User: How can an antibody grip a largely helical surface where greasy side chains lie among charged ones? The target is an antitoxin VbhA domain-containing protein from Bifidobacteriaceae.

Target sequence: MSVQQISPTEQARRARLVKEATHSIEMEGGVFTDASNMDLQQYILGNLTIEECIKRNRYRYGLNNG

Starting antibody Fv: VH: QVQLQESGPGLVKPSETLSLTCTVSGGSLGGLFYYWGWIRQPPGKGLEWIGSIRFTSYATYNPSLKSRVTISVDTSKNQFSLKMNSMTAADTAVYYCARLREGFFTSGGSFQGEYFDYWGQGTLVTVSS VL: QSALTQPPSVSGAPGQRVAISCTGSSANIGPRNPVHWYQQLPRTAPKLLIYGNSKRPSGVPDRFSGSQSGTSASLVITGLQPEDEADYFCQSVDSNEFSFVFGTGTKVTVL

Predicted starting complex, target first:
């Protein structure tokens, strides 16, 4: 296991942000695949940036912008 | 409800730098699937996107303006800012800040795109000697 | 990148139907480039009217509707009201540069 780069407090903050943001999108009819949710867990842990999560998801849907 | 308010000087001399701040209230600047953008509108004309920033400081800019524009964010004040160098009379416009919704996919597979769901009232910036 | 093309003006009497076109290219209007619409009342900020081609935010009357076909989009106002007199702008995102592109704007006049 590699050394964690962000604090448990920051991880908790990121988890709250992910929960709020995904709920907002789902209320508008948006969906998150298992792969997208796995990437958001890596954002919470500090292993991915949110920009990387968005880019990976767009690539899965055949979008190359952003 | 989220509200945005522009602030800054209404008059800028040619060749000087414009500096504007947008204060976000009724919600956090730190939401994950949002960008915070600047748009301008010359009097009687259309809208031009200047640039956008995420609370992480990841910024994107209109290519035609990129060489003289910097957008920054201060999460502790729930604010983001615009600096535009080398102002000319052609830069006279109403400047808006706005929240940009990140695009998302629905269960039917459609993409909803990226759009500006809340706007500030705008501030007129006049470039004159 | 270029602006999306809209007619400069359209007009109608109260109760009539008006339509506003928004024409782009395959780089900025299509299945992966949905069109959004904004209403700008005189001396006010733009307000989101339609997003994702056809969806209305809460508070927007159902007499406003949007659609997209090919590289074009349309905003339709039925039952035209005096308060609908405003400028209307379409907007999309250009695939090549993740750049926000607005339409040239359409002034709606209520006769």
């Amino acid at each position: 296991m590699s050394v964690q780069q962000i604090s448990p407090t920051e991880q908790a903050r990121r988890a709250r942000l992910v929960k709020e943001a995904t709920h907002s999108i789902e209320m508008e009819g948006g969906v998150f695949t298992d792969a997208s949710n796995m990437d958001l867990q890596q954002y919470i842990l500090g292993n991915l940036t949110i920009e990387e999560c968005i880019k990976r998801n767009r690539y899965r849907y055949g979008l190359n912008n952003g | 409800q989220v509200q945005l308010q522009e602030s800054g000087p209404g008059l800028v001399k040619p060749s000087e730098t414009l500096s504007l701040t947008c204060t976000v209230s009724g919600g956090s600047l730190g939401g994950l699937f949002y960008y915070w953008g600047w748009i301008r509108q010359p009097p009687g004309k259309g809208l031009e996107w200047i640039g956008s920033i995420r609370f992480t400081s990841y910024a994107t800019y209109n290519p035609s303006l990129k060489s003289r524009v910097t957008i920054s964010v201060d999460t502790s004040k729930n604010q983001f800012s615009l600096k535009m160098n080398s102002m000319t009379a052609a830069d006279t416009a109403v400047y808006y800040c706005a929240r940009l919704r990140e695009g998302f996919f629905t269960s039917g597979g459609s993409f909803q795109g990226e759009y500006f769901d809340y706007w500030g009232q705008g501030t007129l910036v006049t470039v004159s000697s | 990148q270029s602006a999306l093309t809209q007619p400069p003006s359209v007009s109608g009497a109260p109760g009539q139907r008006v339509a506003i076109s928004c024409t782009g290219s395959s780089a900025n209007i299509g299945p992966r480039n949905p069109v959004h619409w904004y209403q700008q009342l005189p001396r006010t900020a733009p307000k989101l009217l339609i997003y994702g081609n056809s969806k209305r935010p809460s508070g927007v009357p159902d007499r406003f509707s949007g659609s997209q076909s090919g590289t074009s989009a349309s905003l339709v106002i039925t039952g035209l009201q005096p308060e609908d007199e405003a400028d209307y702008f379409c907007q999309s995102v250009d695939s090549n540069e993740f750049s926000f592109v607005f339409g040239t704007g359409t002034k709606v006049t209520v006769l």

Reply: It has to bury nonpolar surface while leaving charges with partners or water. All structures here are predicted, and each binding outcome is computed from them rather than measured. Numbering runs sequentially along each chain, and heavy and light denote the antibody's chains.

User: What happens in the first step, heavy p.Leu32Tyr?

Reply: This CDR-H1 leucine nestles among target Leu17, Val18, Ala21, Tyr43 and Ile50. Computed binding goes down sharply. Tyrosine hydrogen-bonds to target Tyr43 but loses Val18 and Ala21, suggesting that its ring fits this nonpolar hollow poorly.

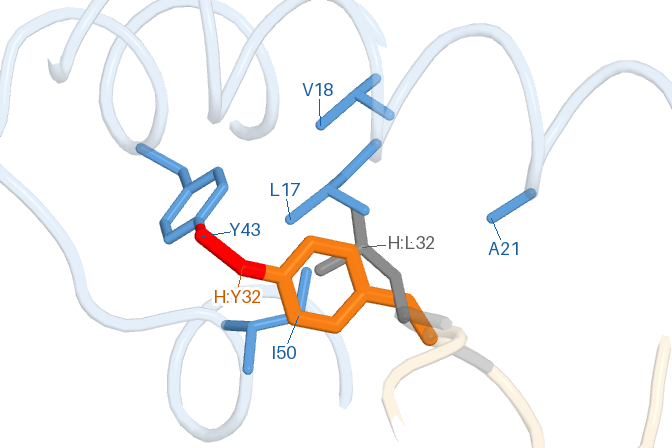
Heavy p.Leu32Tyr, with the old side chain gray, the new one orange, and target Leu17, Val18, Ala21, Tyr43 and Ile50 blue. The close-ups each come from a single predicted structure, whose polar contacts are dashed; a bond that most other predictions lack is treated as absent in the text.

User: And heavy p.Arg54His?

Reply: The arginine, in CDR-H2, forms a salt bridge with target Glu51. With histidine, computed binding goes down. The ring touches target Ile50 and Ile54, but the bridge disappears, as does heavy Thr56's hydrogen bond to Glu51. Nonpolar contact apparently cannot replace that polar pairing.

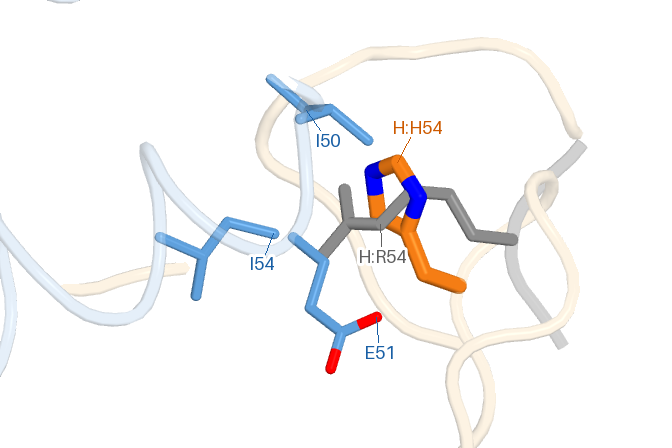
Heavy p.Arg54His with target Ile50, Glu51 and Ile54.

User: What about heavy p.Phe105Lys?

Reply: This CDR-H3 residue rests against target Tyr61 and Leu63 and shares a backbone hydrogen bond with Val31. Computed binding holds about steady, so phenylalanine stays. Lysine loses Leu63 but keeps Tyr61 and the backbone bond, which probably matters more than the ring.

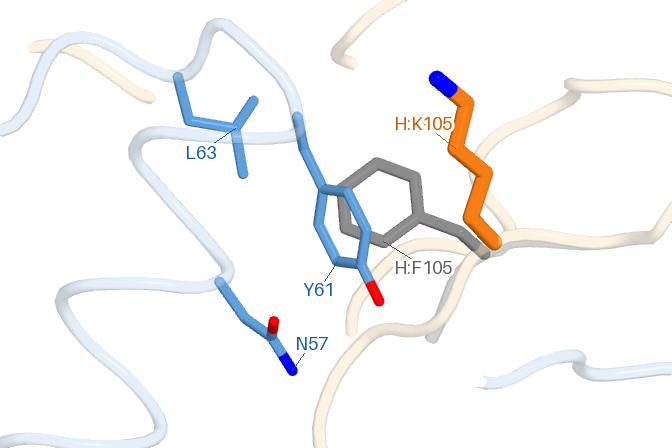
Heavy p.Phe105Lys with target Asn57, Tyr61 and Leu63.

User: How does heavy p.Leu32Asn fare?

Reply: It replaces the leucine in the hollow around target Val18 and Ala21, and computed binding goes far down. Of leucine's partners, asparagine retains only target Ile50. Together with the tyrosine result, this suggests that both shape and nonpolar character count here.

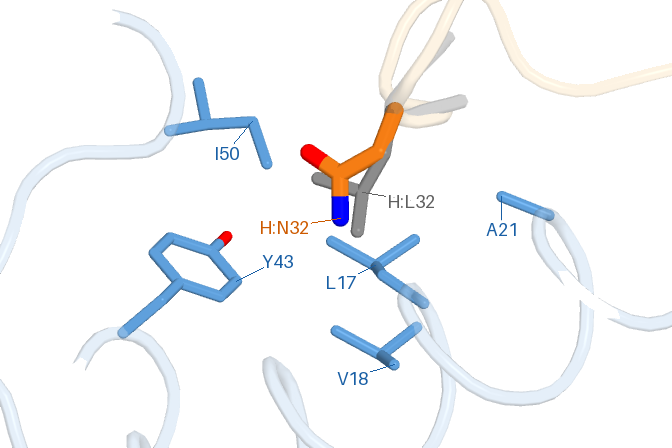
Heavy p.Leu32Asn with target Leu17, Val18, Ala21, Tyr43 and Ile50.

User: What does light p.Phe100Tyr do?

Reply: This CDR-L3 phenylalanine has no consistent contact with the target. Computed binding goes up, and the edit is carried forward in the best design so far. Tyrosine makes no lasting contact either, but heavy Phe33, Arg54 and Phe55 gain contacts with target Ile25, Ile50 and Leu17, respectively. The effect may be indirect, through the seating of the heavy loops.

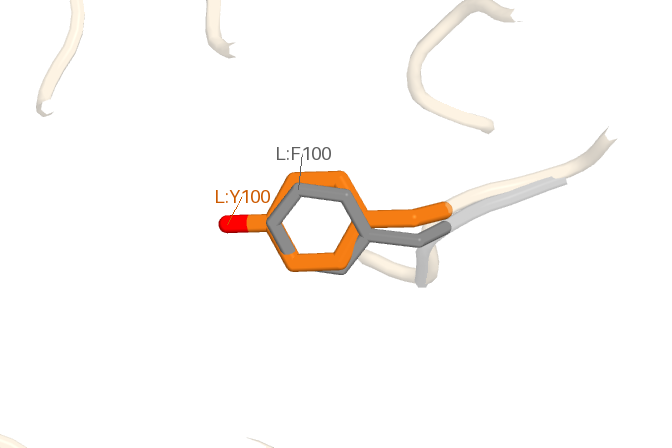
Light p.Phe100Tyr, with no target residue close enough to draw.

User: From there, what about heavy p.Tyr115Asn?

Reply: In the best design so far, this CDR-H3 tyrosine hydrogen-bonds to target Glu28. Computed binding is essentially unchanged, and the edit is dropped. Asparagine loses touch with the target, while light Tyr51 picks up a bond to Glu28, perhaps compensating.

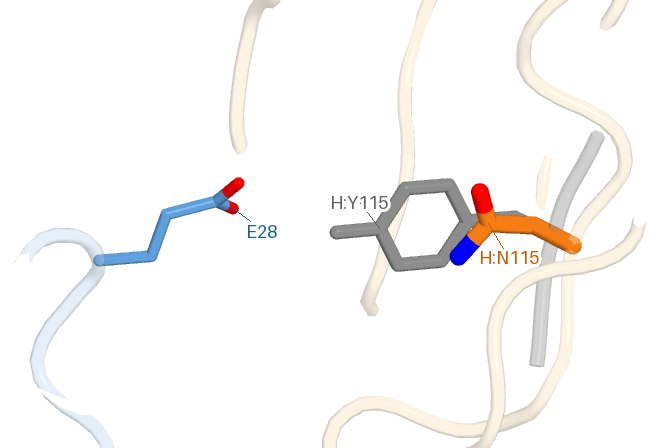
Heavy p.Tyr115Asn with target Glu28.

User: And heavy p.Phe104Lys?

Reply: This CDR-H3 ring lies across target Ile25, Glu28 and Gly30. The edit sends computed binding steeply down. Lysine still reaches Ile25 and forms a salt bridge with Glu28, but loses Gly30, and other heavy residues lose contacts with target Ile50 and Leu17. A charge pair seems a poor substitute for the broad, flat ring.

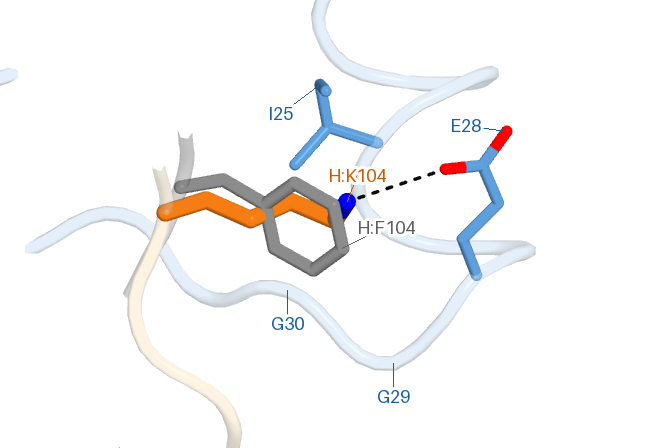
Heavy p.Phe104Lys with target Ile25, Glu28, Gly29 and Gly30.

User: What comes of heavy p.Thr106Leu?

Reply: The threonine, also in CDR-H3, only grazes target Gly29 and Val31. Computed binding stays level, so threonine remains. Leucine settles against Gly29, but that loop probably offers little extra surface to bury.

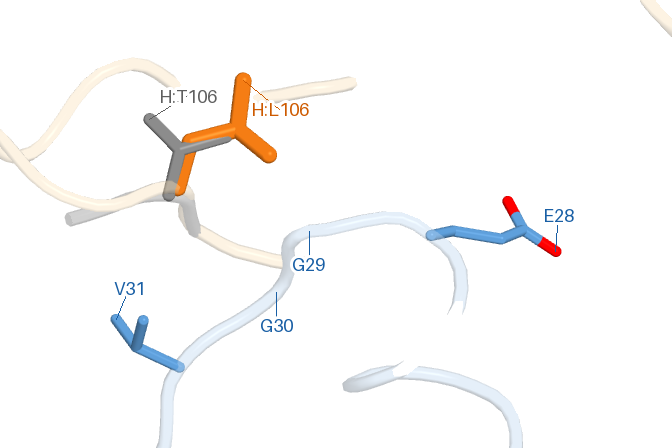
Heavy p.Thr106Leu with target Glu28, Gly29, Gly30 and Val31.

User: How about heavy p.Tyr58His?

Reply: This CDR-H2 tyrosine leans on target Glu51. Computed binding goes down at this step. Histidine still touches Glu51, but heavy Arg54 loses target Ile50 and heavy Phe55 loses target Leu17. The larger ring may help position its loop neighbours.

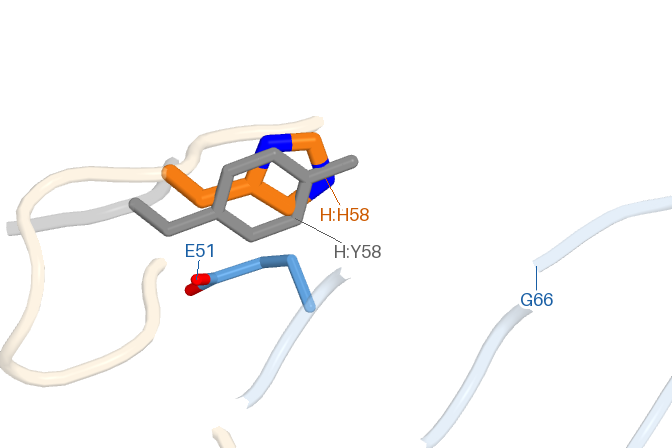
Heavy p.Tyr58His with target Glu51 and Gly66.

User: What happens with heavy p.Phe104Leu?

Reply: It removes the ring covering target Ile25, Glu28 and Gly30. Computed binding goes down by a wide margin. Leucine meets target Asn57 and Tyr61 instead, while heavy Phe105 picks up target Ile25 and Phe32, suggesting a rearranged loop. Since lysine also falls short, aromatic shape seems to matter beyond greasiness alone.

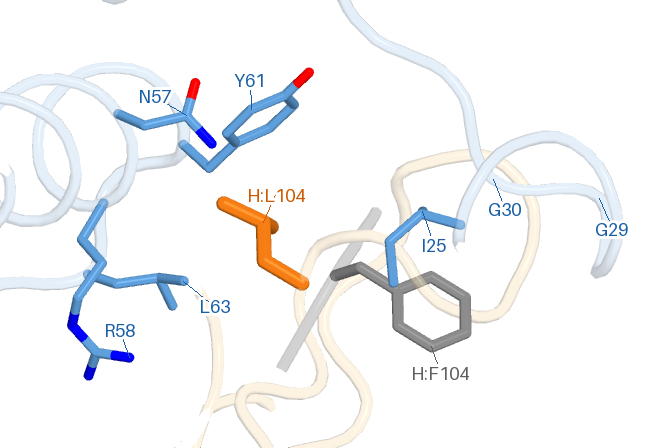
Heavy p.Phe104Leu with target residues including Ile25, Gly30, Asn57 and Tyr61.

User: And heavy p.Gly30Glu?

Reply: This CDR-H1 glycine just brushes target Leu17. Computed binding goes up, making this the best design so far. Glutamate forms a salt bridge with target Arg13, likely helping by reaching a charge that glycine cannot while leaving the nonpolar contacts intact.

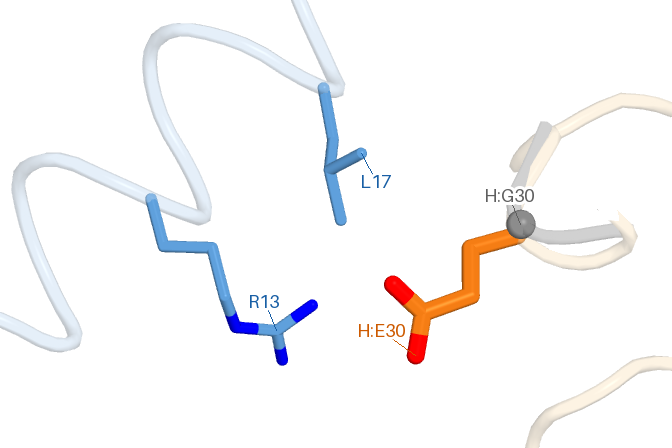
Heavy p.Gly30Glu with target Arg13 and Leu17.

User: On that background, what does light p.Asn33His do?

Reply: The CDR-L1 asparagine has no regular partner on the target. Computed binding hardly moves, and the edit is set aside. Histidine finds no partner either, which probably explains the indifference.

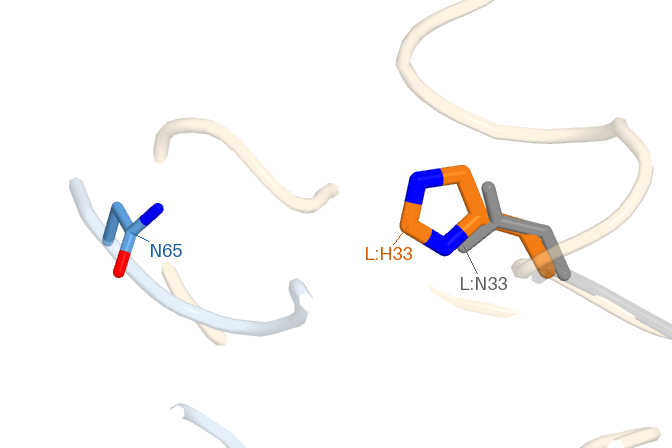
Light p.Asn33His with target Asn65.

User: How does heavy p.Phe105Ile fare?

Reply: Phenylalanine here touches target Tyr61 and Leu63, with its backbone bonded to Val31. There is no clear change in computed binding, so it stays. Like lysine, isoleucine preserves Tyr61 and the backbone bond, again suggesting that the ring is dispensable.

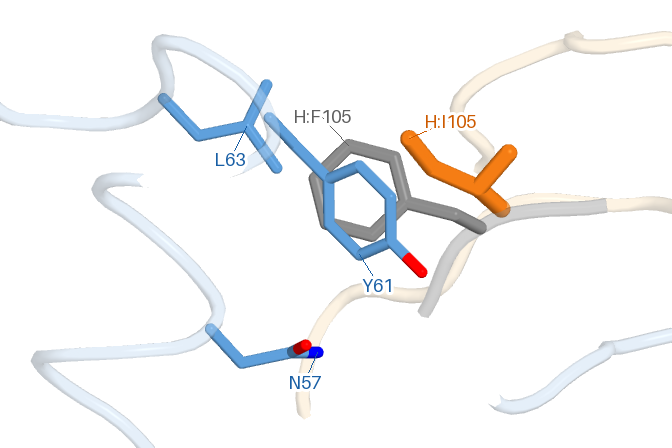
Heavy p.Phe105Ile with target Asn57, Tyr61 and Leu63.

User: What about heavy p.Glu102Leu?

Reply: This CDR-H3 glutamate lies against target Ile54 and pairs with Arg58. Leucine takes computed binding down. It keeps the Ile54 contact but cannot form the salt bridge, the likely cost, although heavy Phe33 and Arg54 also lose target Ile50.

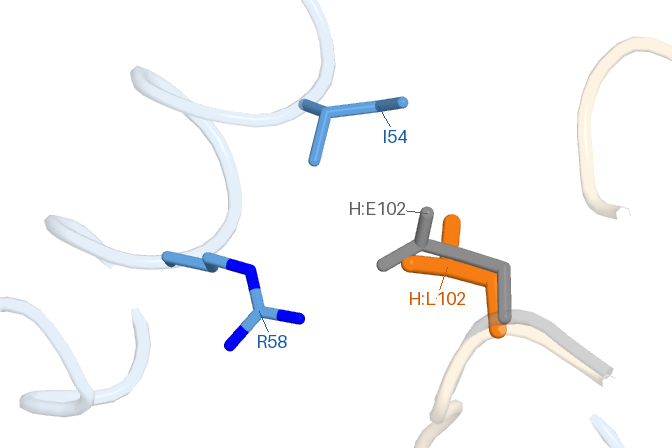
Heavy p.Glu102Leu with target Ile54 and Arg58.

User: And light p.Phe98Lys?

Reply: This CDR-L3 ring touches target Asn64 and Asn65. Computed binding remains much the same, and the edit is not kept. Lysine holds neither contact, so the target's tail probably contributes little here.

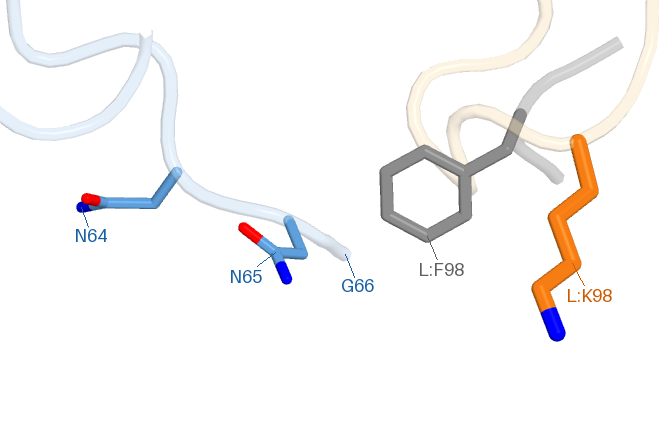
Light p.Phe98Lys with target Asn64, Asn65 and Gly66.

User: What comes of light p.Pro31Ala?

Reply: The CDR-L1 proline makes no persistent target contact. Computed binding is about level, so proline stays. Alanine also sits clear, and a new contact between light Phe98 and target Gly66 apparently adds little.

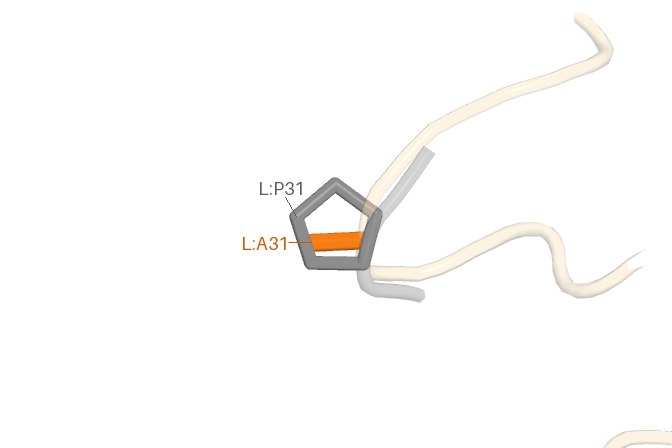
Light p.Pro31Ala, with no target residue near enough to draw.

User: How about light p.Ser95Phe?

Reply: This CDR-L3 serine lacks a stable target contact. The step leaves computed binding roughly where it is, and serine is retained. Phenylalanine does reach target Leu63 and Asn65, but that end of the chain may be too flexible to reward extra contact.

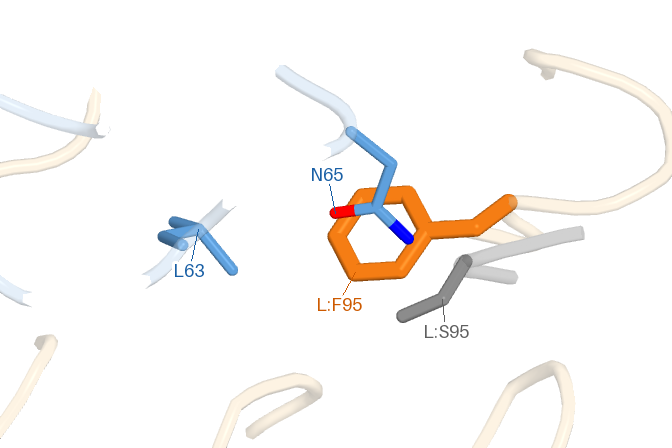
Light p.Ser95Phe with target Leu63 and Asn65.

User: Which design is best overall?

Reply: The one carrying light p.Phe100Tyr and heavy p.Gly30Glu. Its computed binding is far above the starting design's, and its interface is predicted with confidence.

Final design: VH: QVQLQESGPGLVKPSETLSLTCTVSGGSLEGLFYYWGWIRQPPGKGLEWIGSIRFTSYATYNPSLKSRVTISVDTSKNQFSLKMNSMTAADTAVYYCARLREGFFTSGGSFQGEYFDYWGQGTLVTVSS VL: QSALTQPPSVSGAPGQRVAISCTGSSANIGPRNPVHWYQQLPRTAPKLLIYGNSKRPSGVPDRFSGSQSGTSASLVITGLQPEDEADYFCQSVDSNEFSYVFGTGTKVTVL

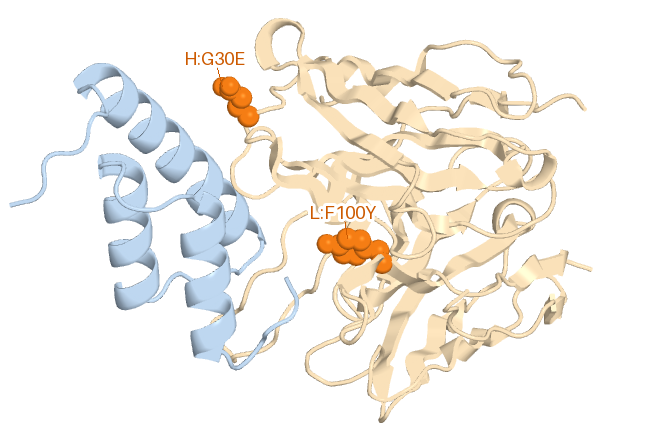
The whole final complex, with the target pale blue, the antibody pale orange, and the side chains from light p.Phe100Tyr and heavy p.Gly30Glu as orange spheres.

User: What does this target want from a binder?

Reply: The predictions favor a closely fitted nonpolar core supplied by the heavy chain: aliphatic Leu32 in the hollow around target Val18 and Ala21, and aromatic Phe104 over target Ile25 and Gly30. Heavy Phe33 also makes broad contact, though no edit tests it.

Around that core, they favor complementary charges, with heavy Glu30 facing target Arg13, heavy Arg54 facing target Glu51, and heavy Glu102 facing target Arg58. Tyrosine is preferred at heavy position 58 and light position 100, possibly for loop support. Heavy position 105 accepts different side chains with its backbone bond intact, and light-chain contacts with the target's tail make little computed difference.

The changes to avoid are those that alter the shape or polarity of heavy Leu32 or Phe104, which cost the most predicted binding, and those that give up a salt bridge for nonpolar contact alone.